# Editing a nanobody against a RidA family protein

Target, a RidA family protein from Alphaproteobacteria: MVIPTDRAQAAYDQIHYAPARRAGDYLYISGVIAGPRAGEGRDAAAFKDQARRAFRTIEATLKAEGLTFADVTMINSFHVWNGPGFTGSREEQFATFSAAKDEFMPAPHPAWTAVGTTGLLAPDGVVEIQMIAYAPKRGGRR

Starting nanobody, numbered sequentially along the chain: QVQLVESGGGLVQVGGSLRLSCVVSGSIFPYSRVGWYRQAPGKRREMVADIDFLFDTDYAGSVKGRFTISRDNAKKTSYLQMNNVKPEDTGVYYCRLHSKDDYWGQGTQVTVSS

Predicted structure:
Amino acid sequence: MVIPTDRAQAAYDQIHYAPARRAGDYLYISGVIAGPRAGEGRDAAAFKDQARRAFRTIEATLKAEGLTFADVTMINSFHVWNGPGFTGSREEQFATFSAAKDEFMPAPHPAWTAVGTTGLLAPDGVVEIQMIAYAPKRGGRR
Amino acid sequence: QVQLVESGGGLVQVGGSLRLSCVVSGSIFPYSRVGWYRQAPGKRREMVADIDFLFDTDYAGSVKGRFTISRDNAKKTSYLQMNNVKPEDTGVYYCRLHSKDDYWGQGTQVTVSS
């Protein structure tokens, strides 16, 4: 079980949510939501920065386990195409997300499922990003 | 119904400290973003601090390092700890609960005296 910060410990204790959990040879990383904070824009340029922020959050979780994005084998992205957090088409949102993803996740590329949803727990959330990484225990790398 | 009640405002000397509280009625509190906003006379309401349901925080540049937002889901309460206050911190402080809908408290006055 991965608790990388005091804030993550508070969420674990009060919401019963872990940022990541190891089971067998895999690390299951909880969804991270990209979307505008107070004062941020809702266009594609703003969303790209918000996606980068979400990827940096996931990177910190991976780093706490000695991993990088190269260890990620599966990404699921859950998109709010028609929500208040993003102005633009589904195609523009996905292209913008994909460009941000490419800045962090080079080859070899993970398996990917991308789907639409009517909303996320964060009301202005644009996309929730879930990942699974190959993370064998040190003794289990044989 | 969701209602928000701020308390803890008052007169504080420059460099002093004050803790504001926002008590929220309703079951949506643990899953909502909570924010503190302020409005000085003749100015627009501005964001001061906010904390999401995963305890991630954000602060206005003018208060970063001096103010701390927190939440206690068991008490359905958000706190704003104001340290090293300055005259520009004077204003009415409002609690905001942002979920599907927006909810605001009535405000509590903070006055920083020299």
């Amino acid at each position: 079980m991965v608790i990388p910060t005091d804030r993550a410990q508070a969420a674990y204790d009060q919401i019963h949510y872990a940022p990541a959990r190891r089971a067998g040879d895999y690390l299951y990383i909880s969804g991270v939501i990209a979307g505008p904070r107070a004062g941020e824009g809702r266009d594609a340029a703003a969303f790209k920065d918000q996606a980068r922020r979400a990827f940096r959050t996931i990177e910190a979780t991976l780093k706490a386990e000695g991993l990088t994005f190269a260890d990620v084998t599966m990404i699921n992205s859950f998109h709010v195409w028609n929500g208040p957090g993003f102005t633009g088409s589904r195609e523009e949102q996905f292209a913008t997300f994909s460009a941000a993803k490419d800045e962090f996740m080079p080859a070899p590329h993970p398996a990917w499922t991308a789907v639409g949803t009517t909303g996320l727990l964060a009301p202005d959330g644009v996309v929730e990003i879930q990942m699974i990484a190959y993370a064998p225990k040190r003794g289990g790398r044989r | 119904q969701v209602q928000l009640v701020e308390s803890g405002g008052g007169l504080v000397q420059v460099g002093g400290s004050l803790r504001l509280s926002c008590v929220v009625s309703g079951s949506i509190f643990p899953y909502s973003r909570v924010g503190w906003y302020r409005q000085a006379p003749g100015k627009r309401r501005e964001m001061v601090a906010d904390i999401d349901f995963l305890f991630d925080t954000d602060y206005a540049g003018s208060v970063k390092g001096r103010f701390t937002i927190s939440r206690d889901n068991a008490k359905k309460t958000s706190y704003l700890q104001m340290n090293n206050v300055k005259p520009e911190d004077t204003g009415v402080y409002y609690c905001r609960l942002h979920s599907k809908d927006d909810y605001w408290g009535q405000g509590t006055q903070v006055t920083v005296s020299s």

All structures and binding effects described here were computed, and none were measured.

## 1. Positions 55 and 56

With p.Phe55Gln + p.Asp56Thr in CDR2, predicted binding was weaker than at the start. Phe55 had rested against the target's helical Arg7, Ala10, Ala11 and Gln14, while Asp56 grazed Arg7. The new design could not be placed reliably, perhaps because polar glutamine suited the alanine surface less well.

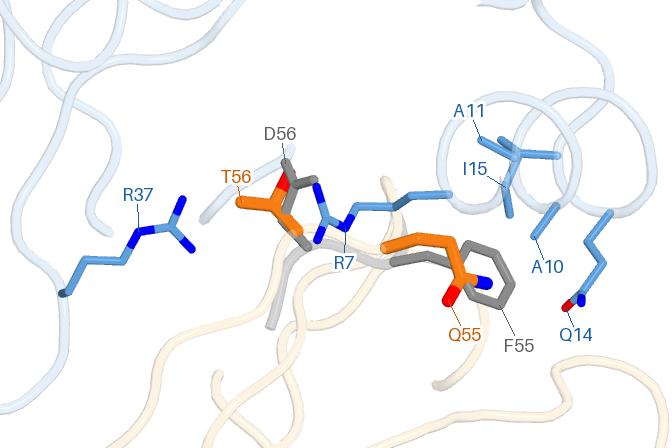
Close-up of p.Phe55Gln + p.Asp56Thr, with old side chains gray, new ones orange, and target residues including Arg7, Ala10, Ala11 and Gln14 blue. The close-ups each come from a single predicted structure, whose polar contacts are dashed; a bond that most other predictions lack is treated as absent in the text.

## 2. Positions 55 and 56

The pairing p.Phe55Thr + p.Asp56Phe came out behind in the prediction. Its binding position was uncertain, but a ring at 56 apparently could not replace the one covering the target's helix from 55. The starting sequence remained the working design.

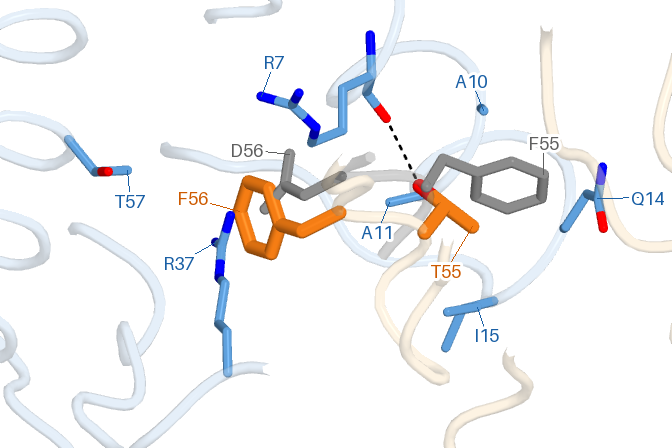
Edits p.Phe55Thr + p.Asp56Phe beside target Arg7, Ala11, Gln14 and Thr57.

## 3. Positions 31, 33 and 102

Predicted binding was about the same after p.Tyr31Phe + p.Arg33Asn + p.Asp102Thr, which were not kept. In CDR1, Phe31 met target Leu121 as tyrosine had, suggesting a dispensable hydroxyl. Asn33 brushed target Pro123, where arginine had made no steady contact. CDR3 position 102 stayed uninvolved, while the binder's His98 gained a hydrogen bond to target Asp124.

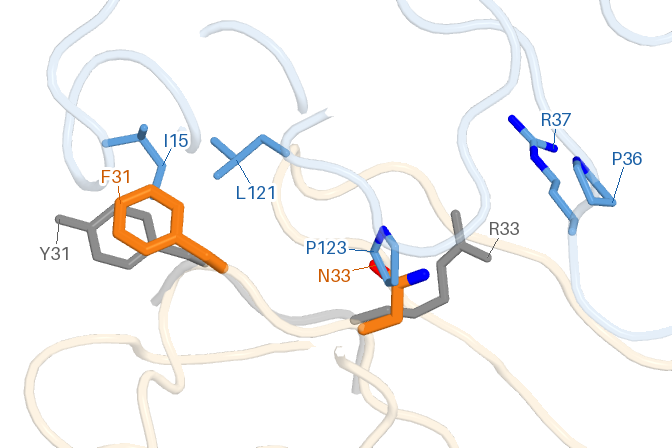
Edits p.Tyr31Phe + p.Arg33Asn near target Leu121 and Pro123.

## 4. Positions 56 and 58

Introducing p.Asp56Ala + p.Asp58Gly weakened predicted binding, so neither was retained. These aspartates had touched the target's Arg7 and Arg37, respectively. Removing them without supplying other contact surface may have been costly, but no dependable model of the complex emerged.

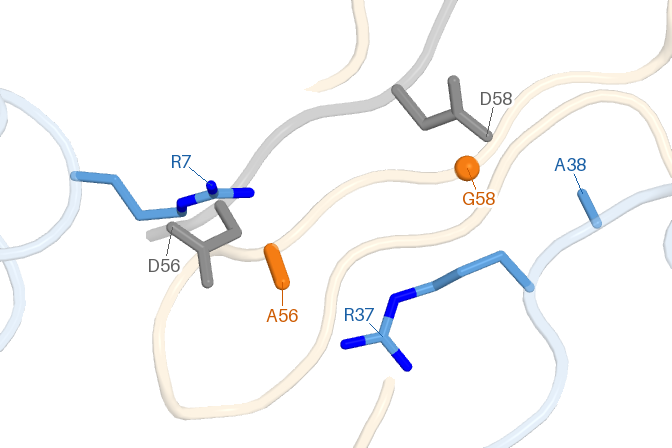
Edits p.Asp56Ala + p.Asp58Gly with target Arg7, Arg37 and Ala38.

## 5. Positions 54 and 56

The design carrying p.Leu54Glu + p.Asp56Trp came out ahead in the prediction and became the working design. Glu54 preserved leucine's contact with target Tyr17, adding a hydrogen bond to it and a backbone hydrogen bond to target Arg7. Trp56 spread across the target's Arg7, Arg37 and Thr57, far beyond aspartate's light touch, although the binder's Phe55 left Arg7. A broad indole ring suits arginine's flat, charged end, but either edit could have supplied the gain.

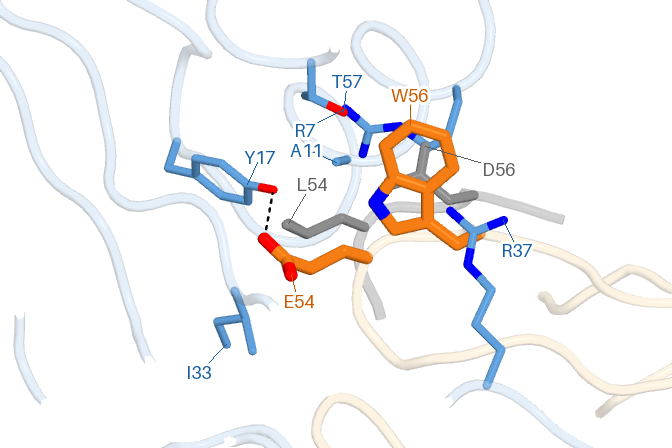
Edits p.Leu54Glu + p.Asp56Trp among target Arg7, Tyr17, Arg37 and Thr57.

## 6. Positions 31 and 53

Predicted binding was weaker with p.Tyr31Leu + p.Phe53Ile, and both were dropped. The smaller side chains still met target Leu121, but Ile53 lacked phenylalanine's reach to target Ile33. The binder's Glu54 also stopped nestling against target Tyr17. Gains elsewhere, including a hydrogen bond from binder Arg33 to the target's Pro36 backbone, apparently did not compensate.

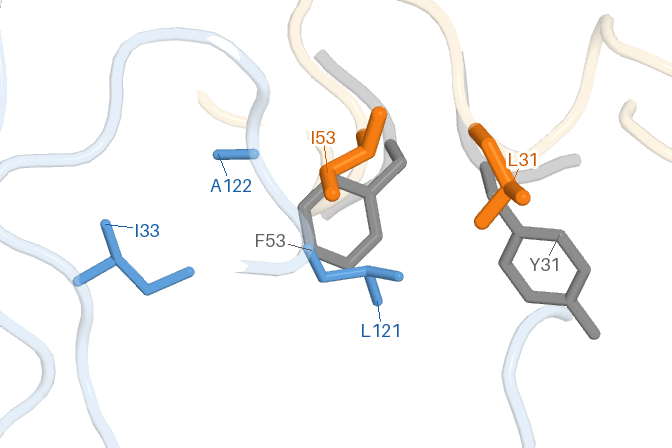
Edits p.Tyr31Leu + p.Phe53Ile facing target Ile33, Leu121 and Ala122.

## 7. Positions 33 and 53

Combining p.Arg33Asn + p.Phe53Ile left predicted binding essentially unchanged, and the working design stood. Asn33 traded arginine's faint contacts with target Pro36 and Asp124 for one with Pro123. Ile53 again missed target Ile33, and binder Tyr31 left target Leu121. A new backbone hydrogen bond between framework Arg71 and target Gln14 may have helped offset this.

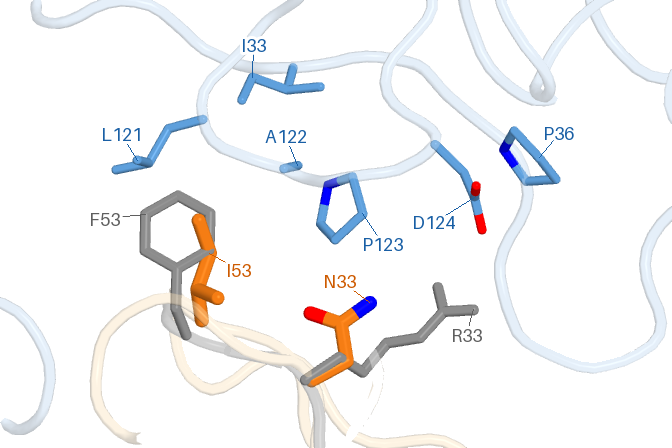
Edits p.Arg33Asn + p.Phe53Ile with target Ile33, Leu121 and Pro123.

## 8. Positions 33 and 52

The design with p.Arg33Asn + p.Asp52Glu came out level in the prediction and was set aside. Asn33 again skimmed target Pro123. Glutamate, longer than the uninvolved Asp52, just reached target Arg37 without forming a salt bridge, while the binder's Glu54 lost its hold on target Tyr17.

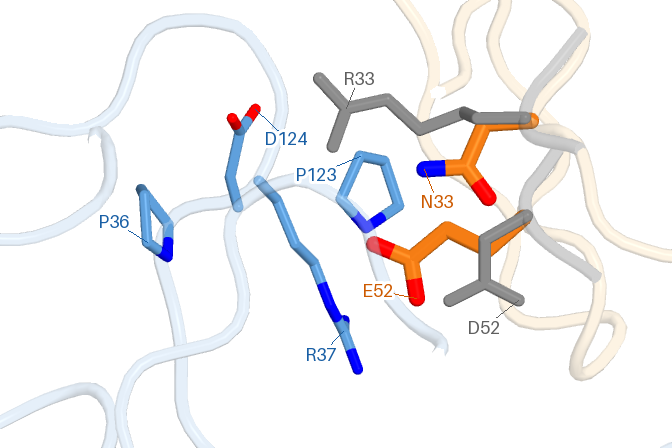
Edits p.Arg33Asn + p.Asp52Glu near target Arg37 and Pro123.

## 9. Positions 33 and 58

Stronger predicted binding followed p.Arg33Asn + p.Asp58Thr, making this the working design. Thr58 gave up aspartate's salt bridge to target Arg37 and only grazed Arg37 and Ala38. The binder's Asp50 settled against target Ala38, and Asn33 brushed target Pro123. Since Asn33 had appeared in designs showing no change, Thr58 was the likelier contributor, though the contacts did not explain the gain.

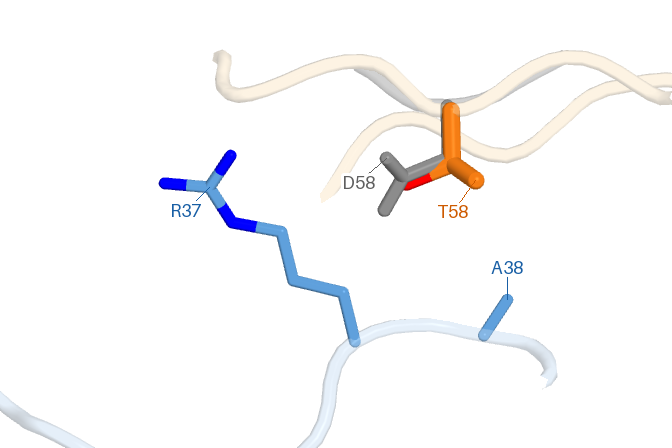
Edit p.Asp58Thr beside target Arg37 and Ala38.

## 10. Positions 31, 52 and 53

Together, p.Tyr31Leu + p.Asp52Glu + p.Phe53Ile came out ahead in the prediction and entered the working design. Leu31 loosened on target Leu121, while Ile53 kept that contact but lost target Ala122. Glu52 newly skimmed the target's Pro36 and Arg37. Elsewhere, binder Phe55 regained target Arg7, and binder Arg71 formed the backbone hydrogen bond to target Gln14. Leu31 and Ile53 had fared poorly in design 6, so their effect seemed to depend on surrounding residues.

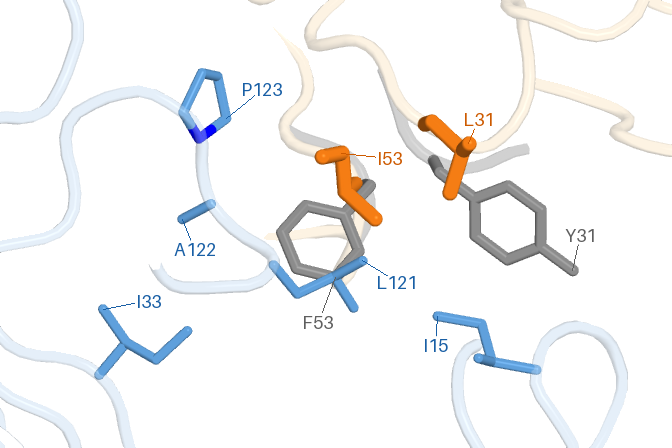
Edits p.Tyr31Leu + p.Phe53Ile near target Leu121 and Ala122.

## 11. Positions 52 and 56

Reverting through p.Glu52Asp + p.Trp56Asp made predicted binding far weaker, and the working design was retained. Asp52 lost steady contact with the target. Asp56 formed salt bridges with target Arg7 and Arg37 but missed target Thr57, and the binder's Phe55 slipped off Arg7. Exposed charge pairs compete with water, so they may have been a poor substitute for tryptophan's broad surface.

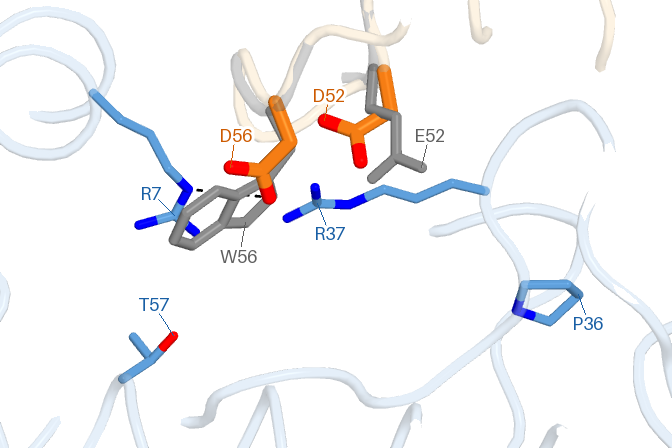
Edits p.Glu52Asp + p.Trp56Asp with target Arg7, Pro36, Arg37 and Thr57.

## 12. Positions 55, 98 and 99

The prediction put p.Phe55Tyr + p.His98Lys + p.Ser99Thr behind the working design, which stayed. Tyr55 lost the target's Ala11 and Ile15, possibly because its hydroxyl suited that nonpolar patch poorly. Flexible Lys98 only skimmed target Pro123 and Asp124, forfeiting histidine's hydrogen bond to the latter. Thr99 grazed Pro123 as serine had. The framework's hydrogen bonds to target Gln14 also disappeared.

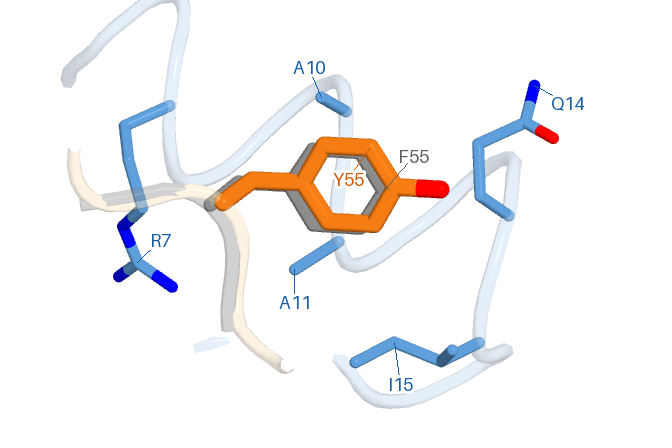
Edit p.Phe55Tyr against target Arg7, Ala10, Ala11, Gln14 and Ile15.

## 13. Positions 50, 53 and 54

Predicted binding was much weaker for p.Asp50Ser + p.Ile53Tyr + p.Glu54Gly, which were discarded. Shorter Ser50 retained only faint contact with target Ala38, although Tyr53 added target Ala122. Gly54 kept the backbone hydrogen bond to target Arg7 but had no side chain to meet target Tyr17 and Leu121. Glycine may also have loosened the loop.

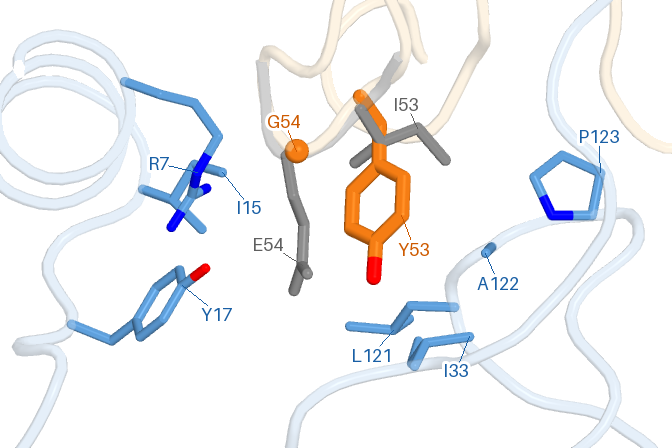
Edits p.Ile53Tyr + p.Glu54Gly near target Arg7, Tyr17, Leu121 and Ala122.

## 14. Positions 58 and 99

With p.Thr58Val + p.Ser99Asn, the design fell far behind in the prediction and was not adopted. Thr58 had lightly touched target Arg37 and Ala38, and Ser99 target Pro123. Valine resembles threonine without its hydroxyl, so polarity might matter there. However, the new complex was too uncertain to explain the loss or separate the edits.

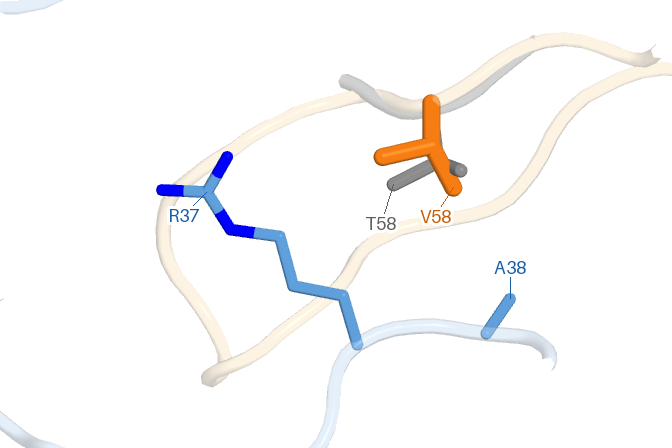
Edit p.Thr58Val laid onto the earlier design's pose, beside target Arg37 and Ala38.

## 15. Positions 52 and 99

Far weaker predicted binding accompanied p.Glu52Arg + p.Ser99Met, leaving the working design in place. Arg52 hydrogen-bonded to the target's Pro36 backbone but lay against target Arg37, where like charges may have repelled. Met99 only brushed target Pro123, as serine had, while the binder's His98 lost its contact with that proline and Glu54 left target Tyr17.

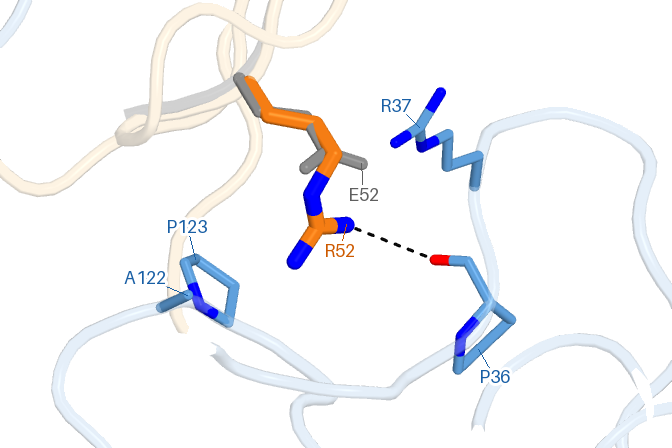
Edit p.Glu52Arg beside target Pro36 and Arg37.

## 16. Positions 53, 56 and 58

The design bearing p.Ile53Tyr + p.Trp56Gln + p.Thr58Tyr came out far behind in the prediction. It replaced the tryptophan spanning target Arg7, Arg37 and Thr57, and added bulk near target Leu121 and Ala38. Lost coverage or crowding could have been responsible, but no trustworthy arrangement was found.

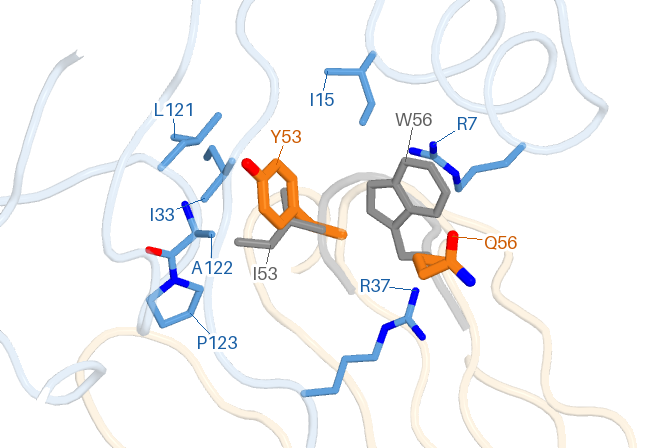
Edits p.Ile53Tyr + p.Trp56Gln with target Arg7, Arg37 and Leu121.

## What the target wants from a binder

Design 10 was the best overall, with a confidently modelled interface and far stronger predicted binding than the start. It carried p.Tyr31Leu + p.Arg33Asn + p.Asp52Glu + p.Phe53Ile + p.Leu54Glu + p.Asp56Trp + p.Asp58Thr.

Final sequence: QVQLVESGGGLVQVGGSLRLSCVVSGSIFPLSNVGWYRQAPGKRREMVADIEIEFWTTYAGSVKGRFTISRDNAKKTSYLQMNNVKPEDTGVYYCRLHSKDDYWGQGTQVTVSS

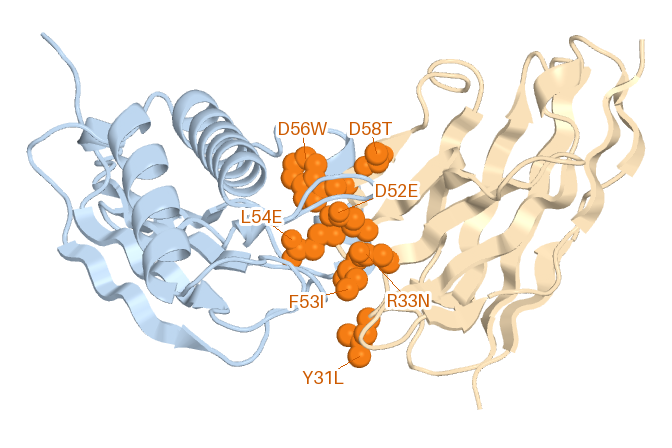
The whole final complex, with the target pale blue, the binder pale orange and side chains differing from the start as orange spheres.

The predictions favored an interface centered on CDR2: Phe55's nonpolar ring against the target's helix from Arg7 to Ile15, Trp56's broad ring across target Arg7, Arg37 and Thr57, and Glu54 reaching target Tyr17 and Leu121. Around this core, they favored hydrophobic Ile53 at target Leu121, Asp50 at target Ala38, and acidic Glu52 and small, polar Thr58 near target Arg37. The binder's Asn33 and His98 met target Pro123, with His98 also hydrogen-bonding to target Asp124. Framework Arg71 and Asn73 held target Gln14 through backbone hydrogen bonds.

The predictions disfavored designs that replaced Phe55, Trp56 or His98, put glycine at 54, placed a positive charge at 52, or altered Ser99. Because edits always came in groups, these preferences remain inferences, but broad side-chain coverage appeared to matter more than added salt bridges.